# Swaps in a nanobody directed at a fungal YKE2-related protein

## The starting design

The starting design was a 121-residue nanobody that lay against helices of its target, using its framework as well as all three CDR loops. The target was a Basidiomycota protein related to the Gim complex component YKE2, or possibly one domain of it.

Target sequence: MEAAVTEYQKLQASFQTAVEARQQLDSQLRENEQVAKGFSKLTEDNQVYKLIGPVLVKQDQVEAKTNVEKRIEFIKGEIERVEAQIKDLTEKREKKKIEIVALQTRAQQEAAGAGGATPPAVSA

Starting nanobody: QVQLVESGGGLVQAGGSLRLSCAASGFTDGPDLRWWYRQAPGKEREWVAAITWSRGLIWYADSVKGRFTISRDNAKNTVYLQMNSLKPEDTAVYYCNVEKFGGFVTFDDYWGQGTQVTVSA

The predicted pose of the binder on its target:
């Protein structure tokens, strides 16, 4: 009983962490996709600058666009990994919930058999 | 006390569609997570779809991905499950569930009474 509850709490914490991470990655993806959309509207006459400390430095359009595209691909890969993690944790949590309910039911039946009196009512 | 009421179940032929609704009432603060579960006769209850209430992050069980869509209407405190391309193996009682993050198994989850979905061949 206590070991199963402890394991469930670990799974719950990992699950919450994974869900939060996935939501942050979605925000990062959207931000970078907006930047990429901005680059697709540039002409050769437009200039791109990068802030290095307090100084704006001209940035090659091709290099800047490539860097954003590489970041988007990295974020998409991380999203796939975390989505797989969320599914795995969802399944593990569900199995552990079933195990805990079964253990609670068995413990209650053993207490009722050992006591020999009317079993206590179970709520929830 | 929190109450969840599912509706929209029924009998439909394979390939058909149904839209389930889950209206929630009695919450004292915002829920963290909404789920659809289902339980077929003789089988364990299984999760189907999830949505985070505040940010709308969604994920699905592999068996329904691409066919089912979970959505929410925050103003009505209602979650929906649009079920398309239904198969006989989707026949089950469908339950909605509200989960608080960090909650324990016993009192932080809320369950509806379920709505029957039957898909005929």
């Amino acid at each position: 009983m206590e070991a199963a509850v402890t394991e469930y709490q670990k799974l719950q914490a990992s699950f919450q962490t994974a869900v939060e991470a996935r939501q942050q990655l979605d925000s990062q993806l959207r931000e970078n996709e907006q930047v990429a959309k901005g680059f697709s509207k540039l002409t050769e006459d437009n200039q791109v600058y990068k802030l290095i400390g307090p100084v704006l430095v001209k940035q090659d359009q091709v290099e800047a666009k490539t860097n954003v595209e590489k970041r988007i691909e990295f974020i998409k890969g991380e999203i796939e990994r975390v989505e797989a993690q969320i599914k795995d944790l969802t399944e593990k949590r569900e199995k552990k919930k079933i195990e805990i309910v079964a253990l609670q039911t068995r413990a209650q039946q053993e207490a009722a058999g050992a006591g020999g009196a009317t079993p206590p009512a179970v709520s929830a | 006390q929190v109450q969840l009421v599912e509706s929209g179940g029924g009998l439909v032929q394979a390939g058909g569609s149904l839209r389930l609704s889950c209206a929630a009432s009695g919450f004292t603060d915002g829920p963290d997570l909404r789920w659809w579960y289902r339980q077929a006769p003789g089988k364990e209850r299984e999760w189907v779809a999830a949505i985070t209430w505040s940010r709308g992050l969604i994920w699905y069980a592999d068996s329904v991905k691409g066919r089912f869509t979970i959505s929410r209407d925050n103003a009505k405190n209602t979650v929906y499950l649009q079920m398309n391309s239904l198969k006989p193996e989707d026949t089950a009682v469908y339950y909605c569930n509200v989960e608080k993050f960090g909650g324990f198994v016993t009192f932080d989850d809320y369950w509806g009474q379920g709505t029957q979905v039957t898909v005929s061949a």

Residues are numbered sequentially along each chain, not by an antibody scheme. All structures and effects on binding were computed rather than measured, and may be mistaken.

Binder residues L33, W35, W59 and F101 gathered around the target's F15, while T52, R55 and L57 of CDR2 met its Q23. In the framework, Y37 and W47 hydrogen-bonded to the target's E94 and E91. Binder D62, E99 and D109 formed salt bridges with target K87, R93 and K97, respectively. Each mutant was made from, and compared with, the best design so far, here called the incumbent.

## G103K

Predicted affinity for the G103K mutant fell sharply. The CDR3 glycine had made no steady contact with the target, and with lysine the complex could not be modelled reliably. The loop may have needed glycine's flexibility or small size, but the contacts gave no explanation.

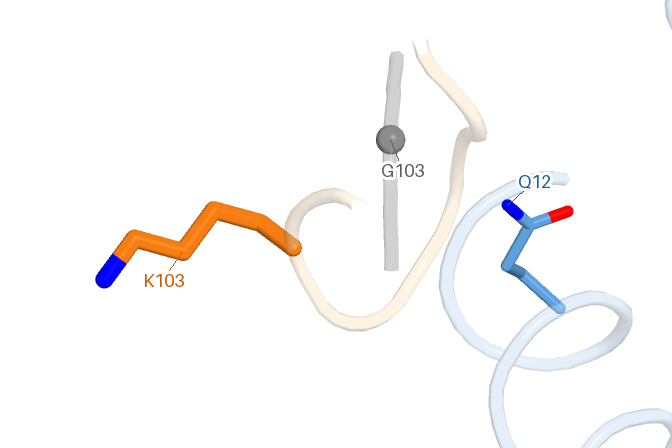
G103K laid onto the earlier design's pose near target Q12, with the old side chain gray, the new one orange and target residues blue. Throughout, dashed lines are the polar contacts of just the one model drawn; the discussion ignores those that don't recur across predictions.

## T52Q

Following T52Q, the complex showed severely impaired binding in the prediction. The CDR2 threonine had hydrogen-bonded to the target's Q23, whereas the mutant found no dependable placement. Glutamine can also form hydrogen bonds, but its longer side chain perhaps fitted the site poorly.

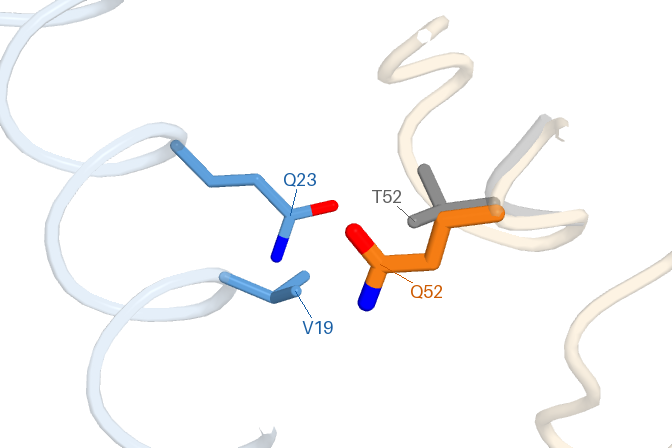
T52Q laid onto the earlier design's pose, with target V19 and Q23.

## R55K

R55K was flagged as probably neutral for affinity. Lysine rested against the target's Q23 as the CDR2 arginine had, which suggested that another long, positive side chain could serve equally. The starting design remained the incumbent.

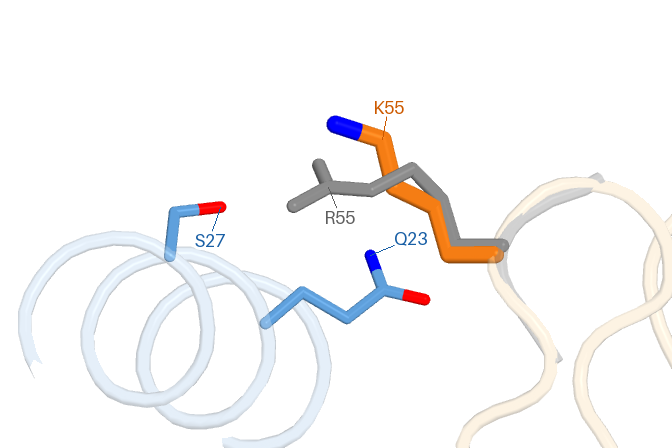
R55K beside target Q23 and S27.

## D109G

Engineered into the incumbent, D109G tightened predicted binding. Glycine gave up this CDR3 position's salt bridge with the target's K97 and made no steady contact of its own, while binder E99 gained a hydrogen bond to target Q12. An exposed salt bridge can be worth little once its charges shed water, and glycine may have let the loop settle differently. The swap was carried forward.

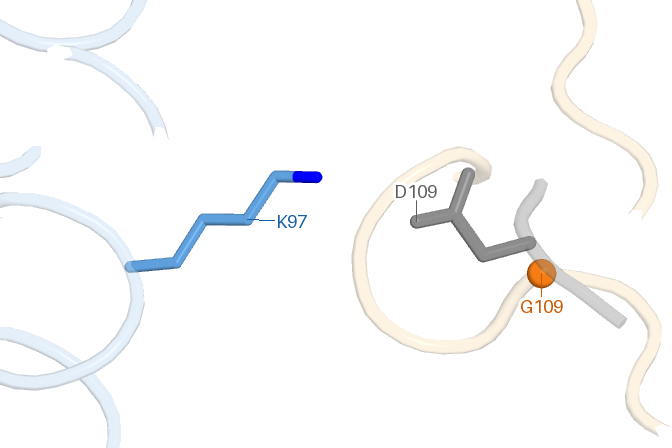
D109G beside target K97.

## L57R

Against the target, the L57R mutant was predicted to perform worse than the incumbent. The CDR2 leucine had lain against target R22 and Q23. Arginine formed a salt bridge with target D26 but brought its charge close to R22, and binder R55 now neared target R30. These repulsions may have outweighed both the bridge and new framework contacts, from Y37 to target K97 and from W47 to target E94.

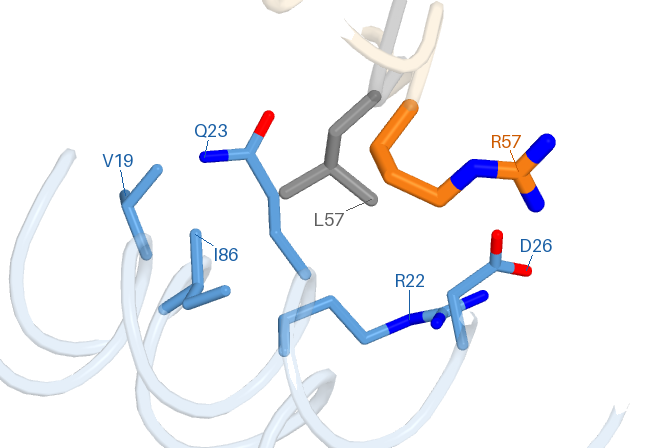
L57R among target V19, R22, Q23, D26 and I86.

## L57K

Predicted affinity dropped steeply for the L57K mutant. Leucine's contacts with target R22 and Q23 gave way to a complex too uncertain to interpret. Together with the arginine result, this suggested that a positive charge was a poor substitute for nonpolar surface here.

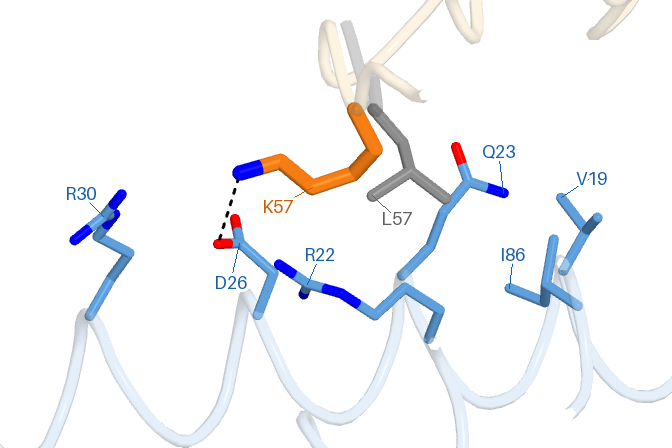
L57K with target V19, R22, Q23, D26, R30 and I86.

## T52P

Following T52P, modelled binding was greatly weakened. Threonine had both leaned on and hydrogen-bonded to the target's Q23, which proline only grazed. The pose shifted, and binder R55 and L57 also lost Q23. Proline lacks a hydroxyl and constrains the backbone, so it may have disturbed the whole CDR2 loop.

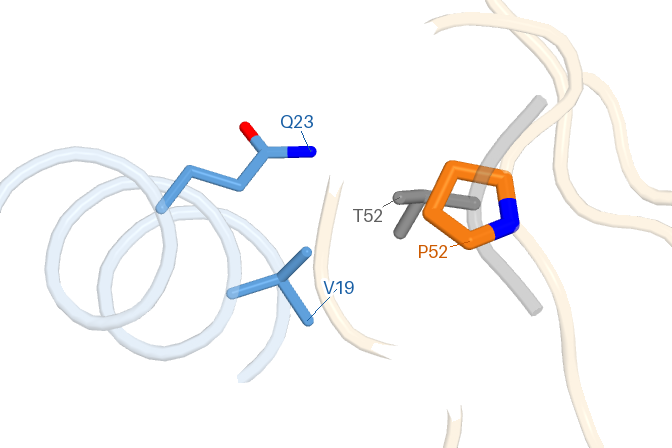
T52P beside target V19 and Q23.

## L57F

L57F registered as likely to leave affinity much as it was. Phenylalanine kept leucine's contact with target R22 and exchanged Q23 for E83 and I86. Binder T52 lost its hydrogen bond to Q23, while Y37 gained one to target K97. A larger nonpolar group thus seemed acceptable, but leucine was retained.

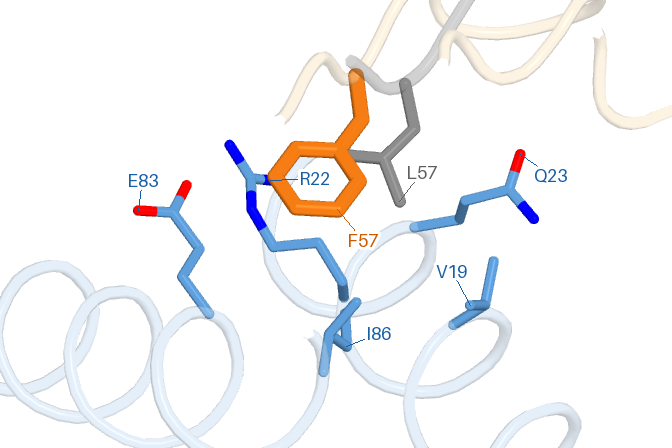
L57F among target V19, R22, Q23, E83 and I86.

## T52N

Introduced into the incumbent, T52N loosened predicted binding. Asparagine lost threonine's hydrogen bond and only brushed target V19 and Q23. Binder F101 left target F15, although W47 and F104 gained contact with target E94 and Y8. As with glutamine, polarity alone appeared insufficient, and threonine's compact, branched shape probably mattered.

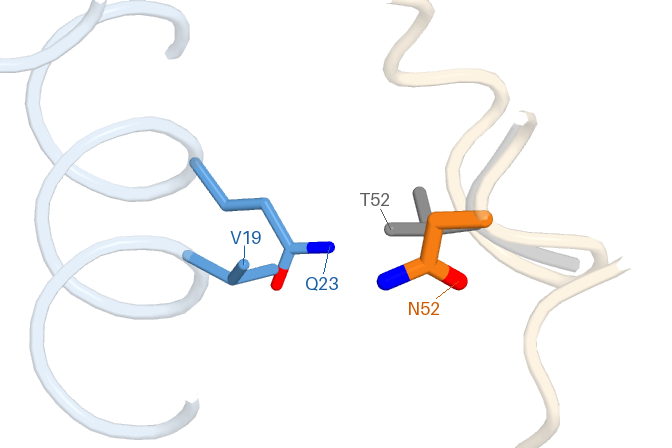
T52N beside target V19 and Q23.

## R55S

The R55S mutant was expected to perform on par with the incumbent. In that design, arginine had touched target Q23 and hydrogen-bonded to S27. In a shifted pose, serine hydrogen-bonded to Q23, binder T52 lost its own bond there, and L57 reached target D26. Neither length nor charge seemed essential at position 55.

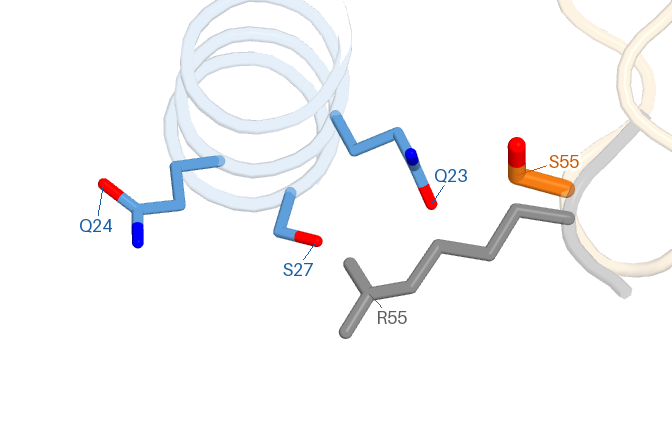
R55S with target Q23, Q24 and S27.

## F107D

Predicted affinity for the F107D mutant stayed about the same. In the incumbent, this CDR3 phenylalanine had nestled against target Y8, K97 and I100, whereas aspartate held no steady contact. The contacts did not explain why losing the ring cost so little.

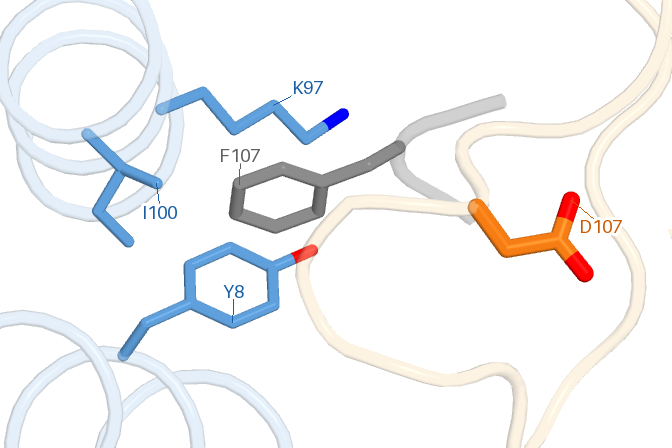
F107D with target Y8, K97 and I100.

## F101M

Following F101M, computed binding was essentially unchanged. The CDR3 phenylalanine had covered target F15, Q16 and V19. Methionine retained only Q16, and binder E99 lost its hydrogen bond to target Q12. The ring's wider reach apparently added little.

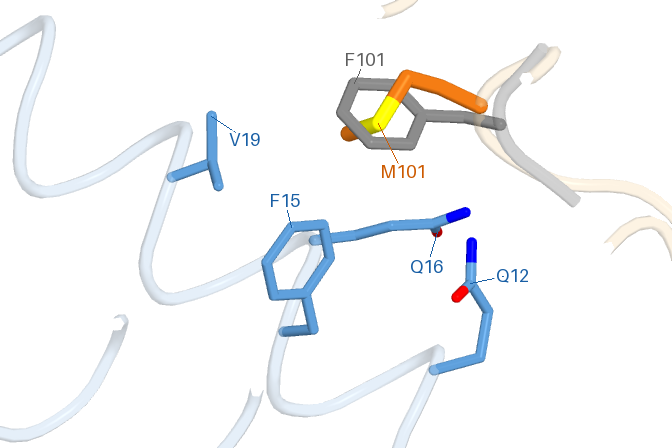
F101M with target Q12, F15, Q16 and V19.

## L57E

L57E was flagged for a large probable loss of affinity. Glutamate kept leucine's contact with target Q23 but left R22 and lay near the like-charged D26. Binder T52 and W59 lost their hydrogen bonds to target Q23 and T90, although W47 gained contact with target K87. With both R22 and D26 nearby, a charge of either sign seemed liable to meet repulsion.

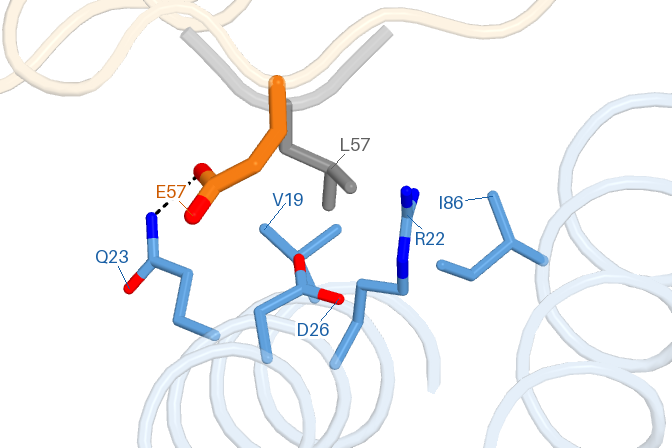
L57E among target V19, R22, Q23, D26 and I86.

## L33Y

Built into the incumbent, L33Y strengthened predicted binding. The CDR1 leucine had touched target F15, and tyrosine extended that contact to V19, plausibly because its broad ring covered more of this hydrophobic patch. Binder W47 gained contact with target K87, while F101 left F15 and E99 lost its bond to target Q12. The new incumbent carried both L33Y and D109G.

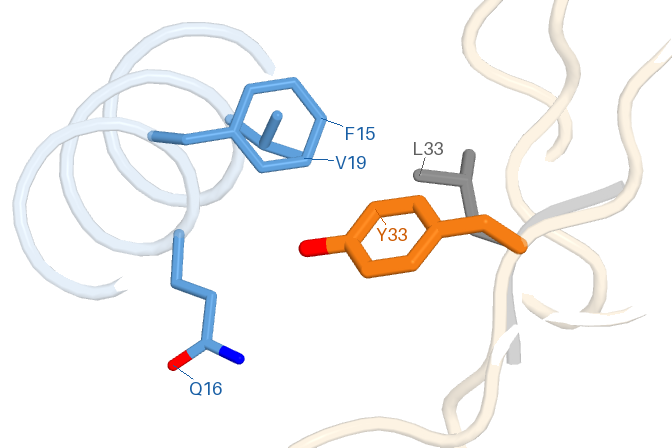
L33Y with target F15, Q16 and V19.

## L57D

Against the target, the L57D mutant was predicted to fare far worse than the incumbent. Leucine had by then been in contact with target V19, R22 and Q23, and aspartate left the complex without a trustworthy pose. This agreed with the other charged swaps in suggesting a need for nonpolar packing.

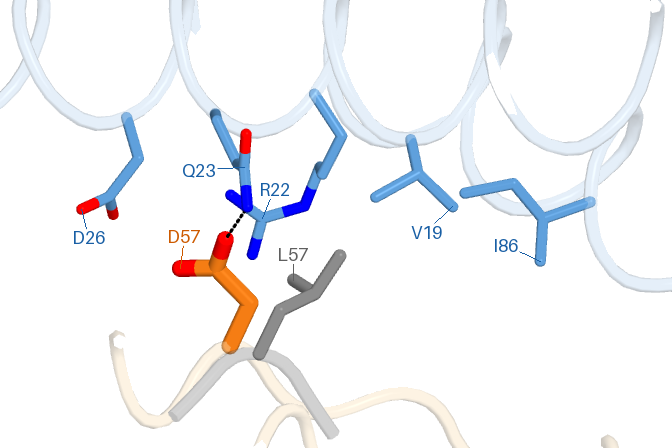
L57D with target V19, R22, Q23, D26 and I86.

## F101H

Predicted affinity for the F101H mutant went down. With Y33 in place, the binder's phenylalanine had touched only target Q16, and histidine did the same, so the contacts did not account for the decline.

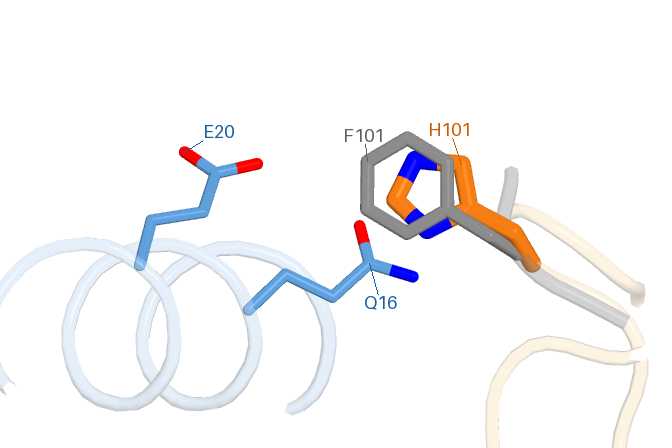
F101H beside target Q16 and E20.

## F101Q

Following F101Q, the complex showed little change in predicted binding. Glutamine made only glancing contact with target Q16, against which phenylalanine had rested. Since a polar side chain was tolerated, histidine's penalty could not be attributed simply to polarity. Phenylalanine was retained.

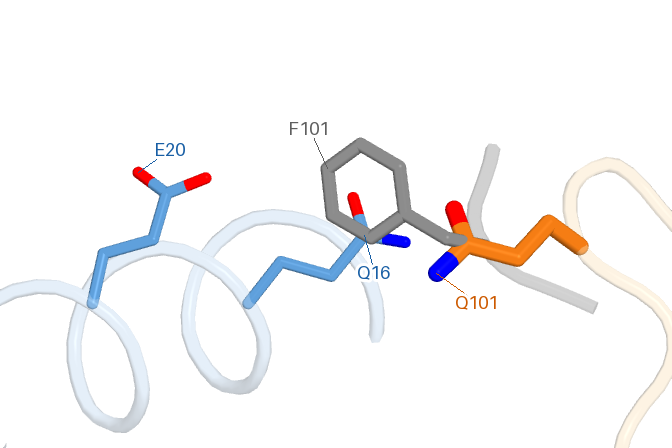
F101Q beside target Q16 and E20.

## The design with L33Y and D109G

The best design overall carried L33Y and D109G. It was predicted to bind far better than the start, although its modelled interface was only moderately certain.

Final nanobody: QVQLVESGGGLVQAGGSLRLSCAASGFTDGPDYRWWYRQAPGKEREWVAAITWSRGLIWYADSVKGRFTISRDNAKNTVYLQMNSLKPEDTAVYYCNVEKFGGFVTFDGYWGQGTQVTVSA

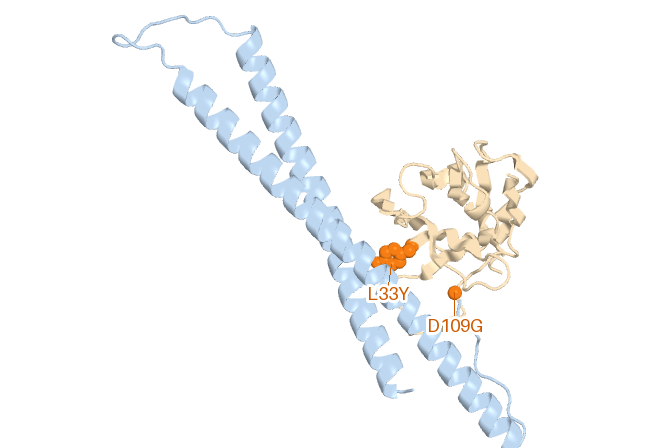
The whole final complex, with the target pale blue, the binder pale orange and the side chains that differ from the start as orange spheres.

## What the predictions favored

The modelled interface centered on aromatic cover for the target's F15 and V19, supplied by binder Y33, with W35 and W59 also meeting F15. Further support came from Y37 and W47, hydrogen-bonded to target E94 and E91, and from D62 and E99, paired with target K87 and R93. Of these binder positions only 33 was varied, so the importance of the others was inferred from contacts alone.

Around the target's R22 and Q23, the predictions favored threonine at binder position 52 and a nonpolar residue, leucine or phenylalanine, at 57. In CDR3 they favored keeping G103 and preferred glycine at 109 to a salt-bridging aspartate. Positions 55, 101 and 107 were more permissive. The swaps to avoid, by these predictions, were either charge at 57, glutamine, asparagine or proline at 52, lysine at 103 and histidine at 101.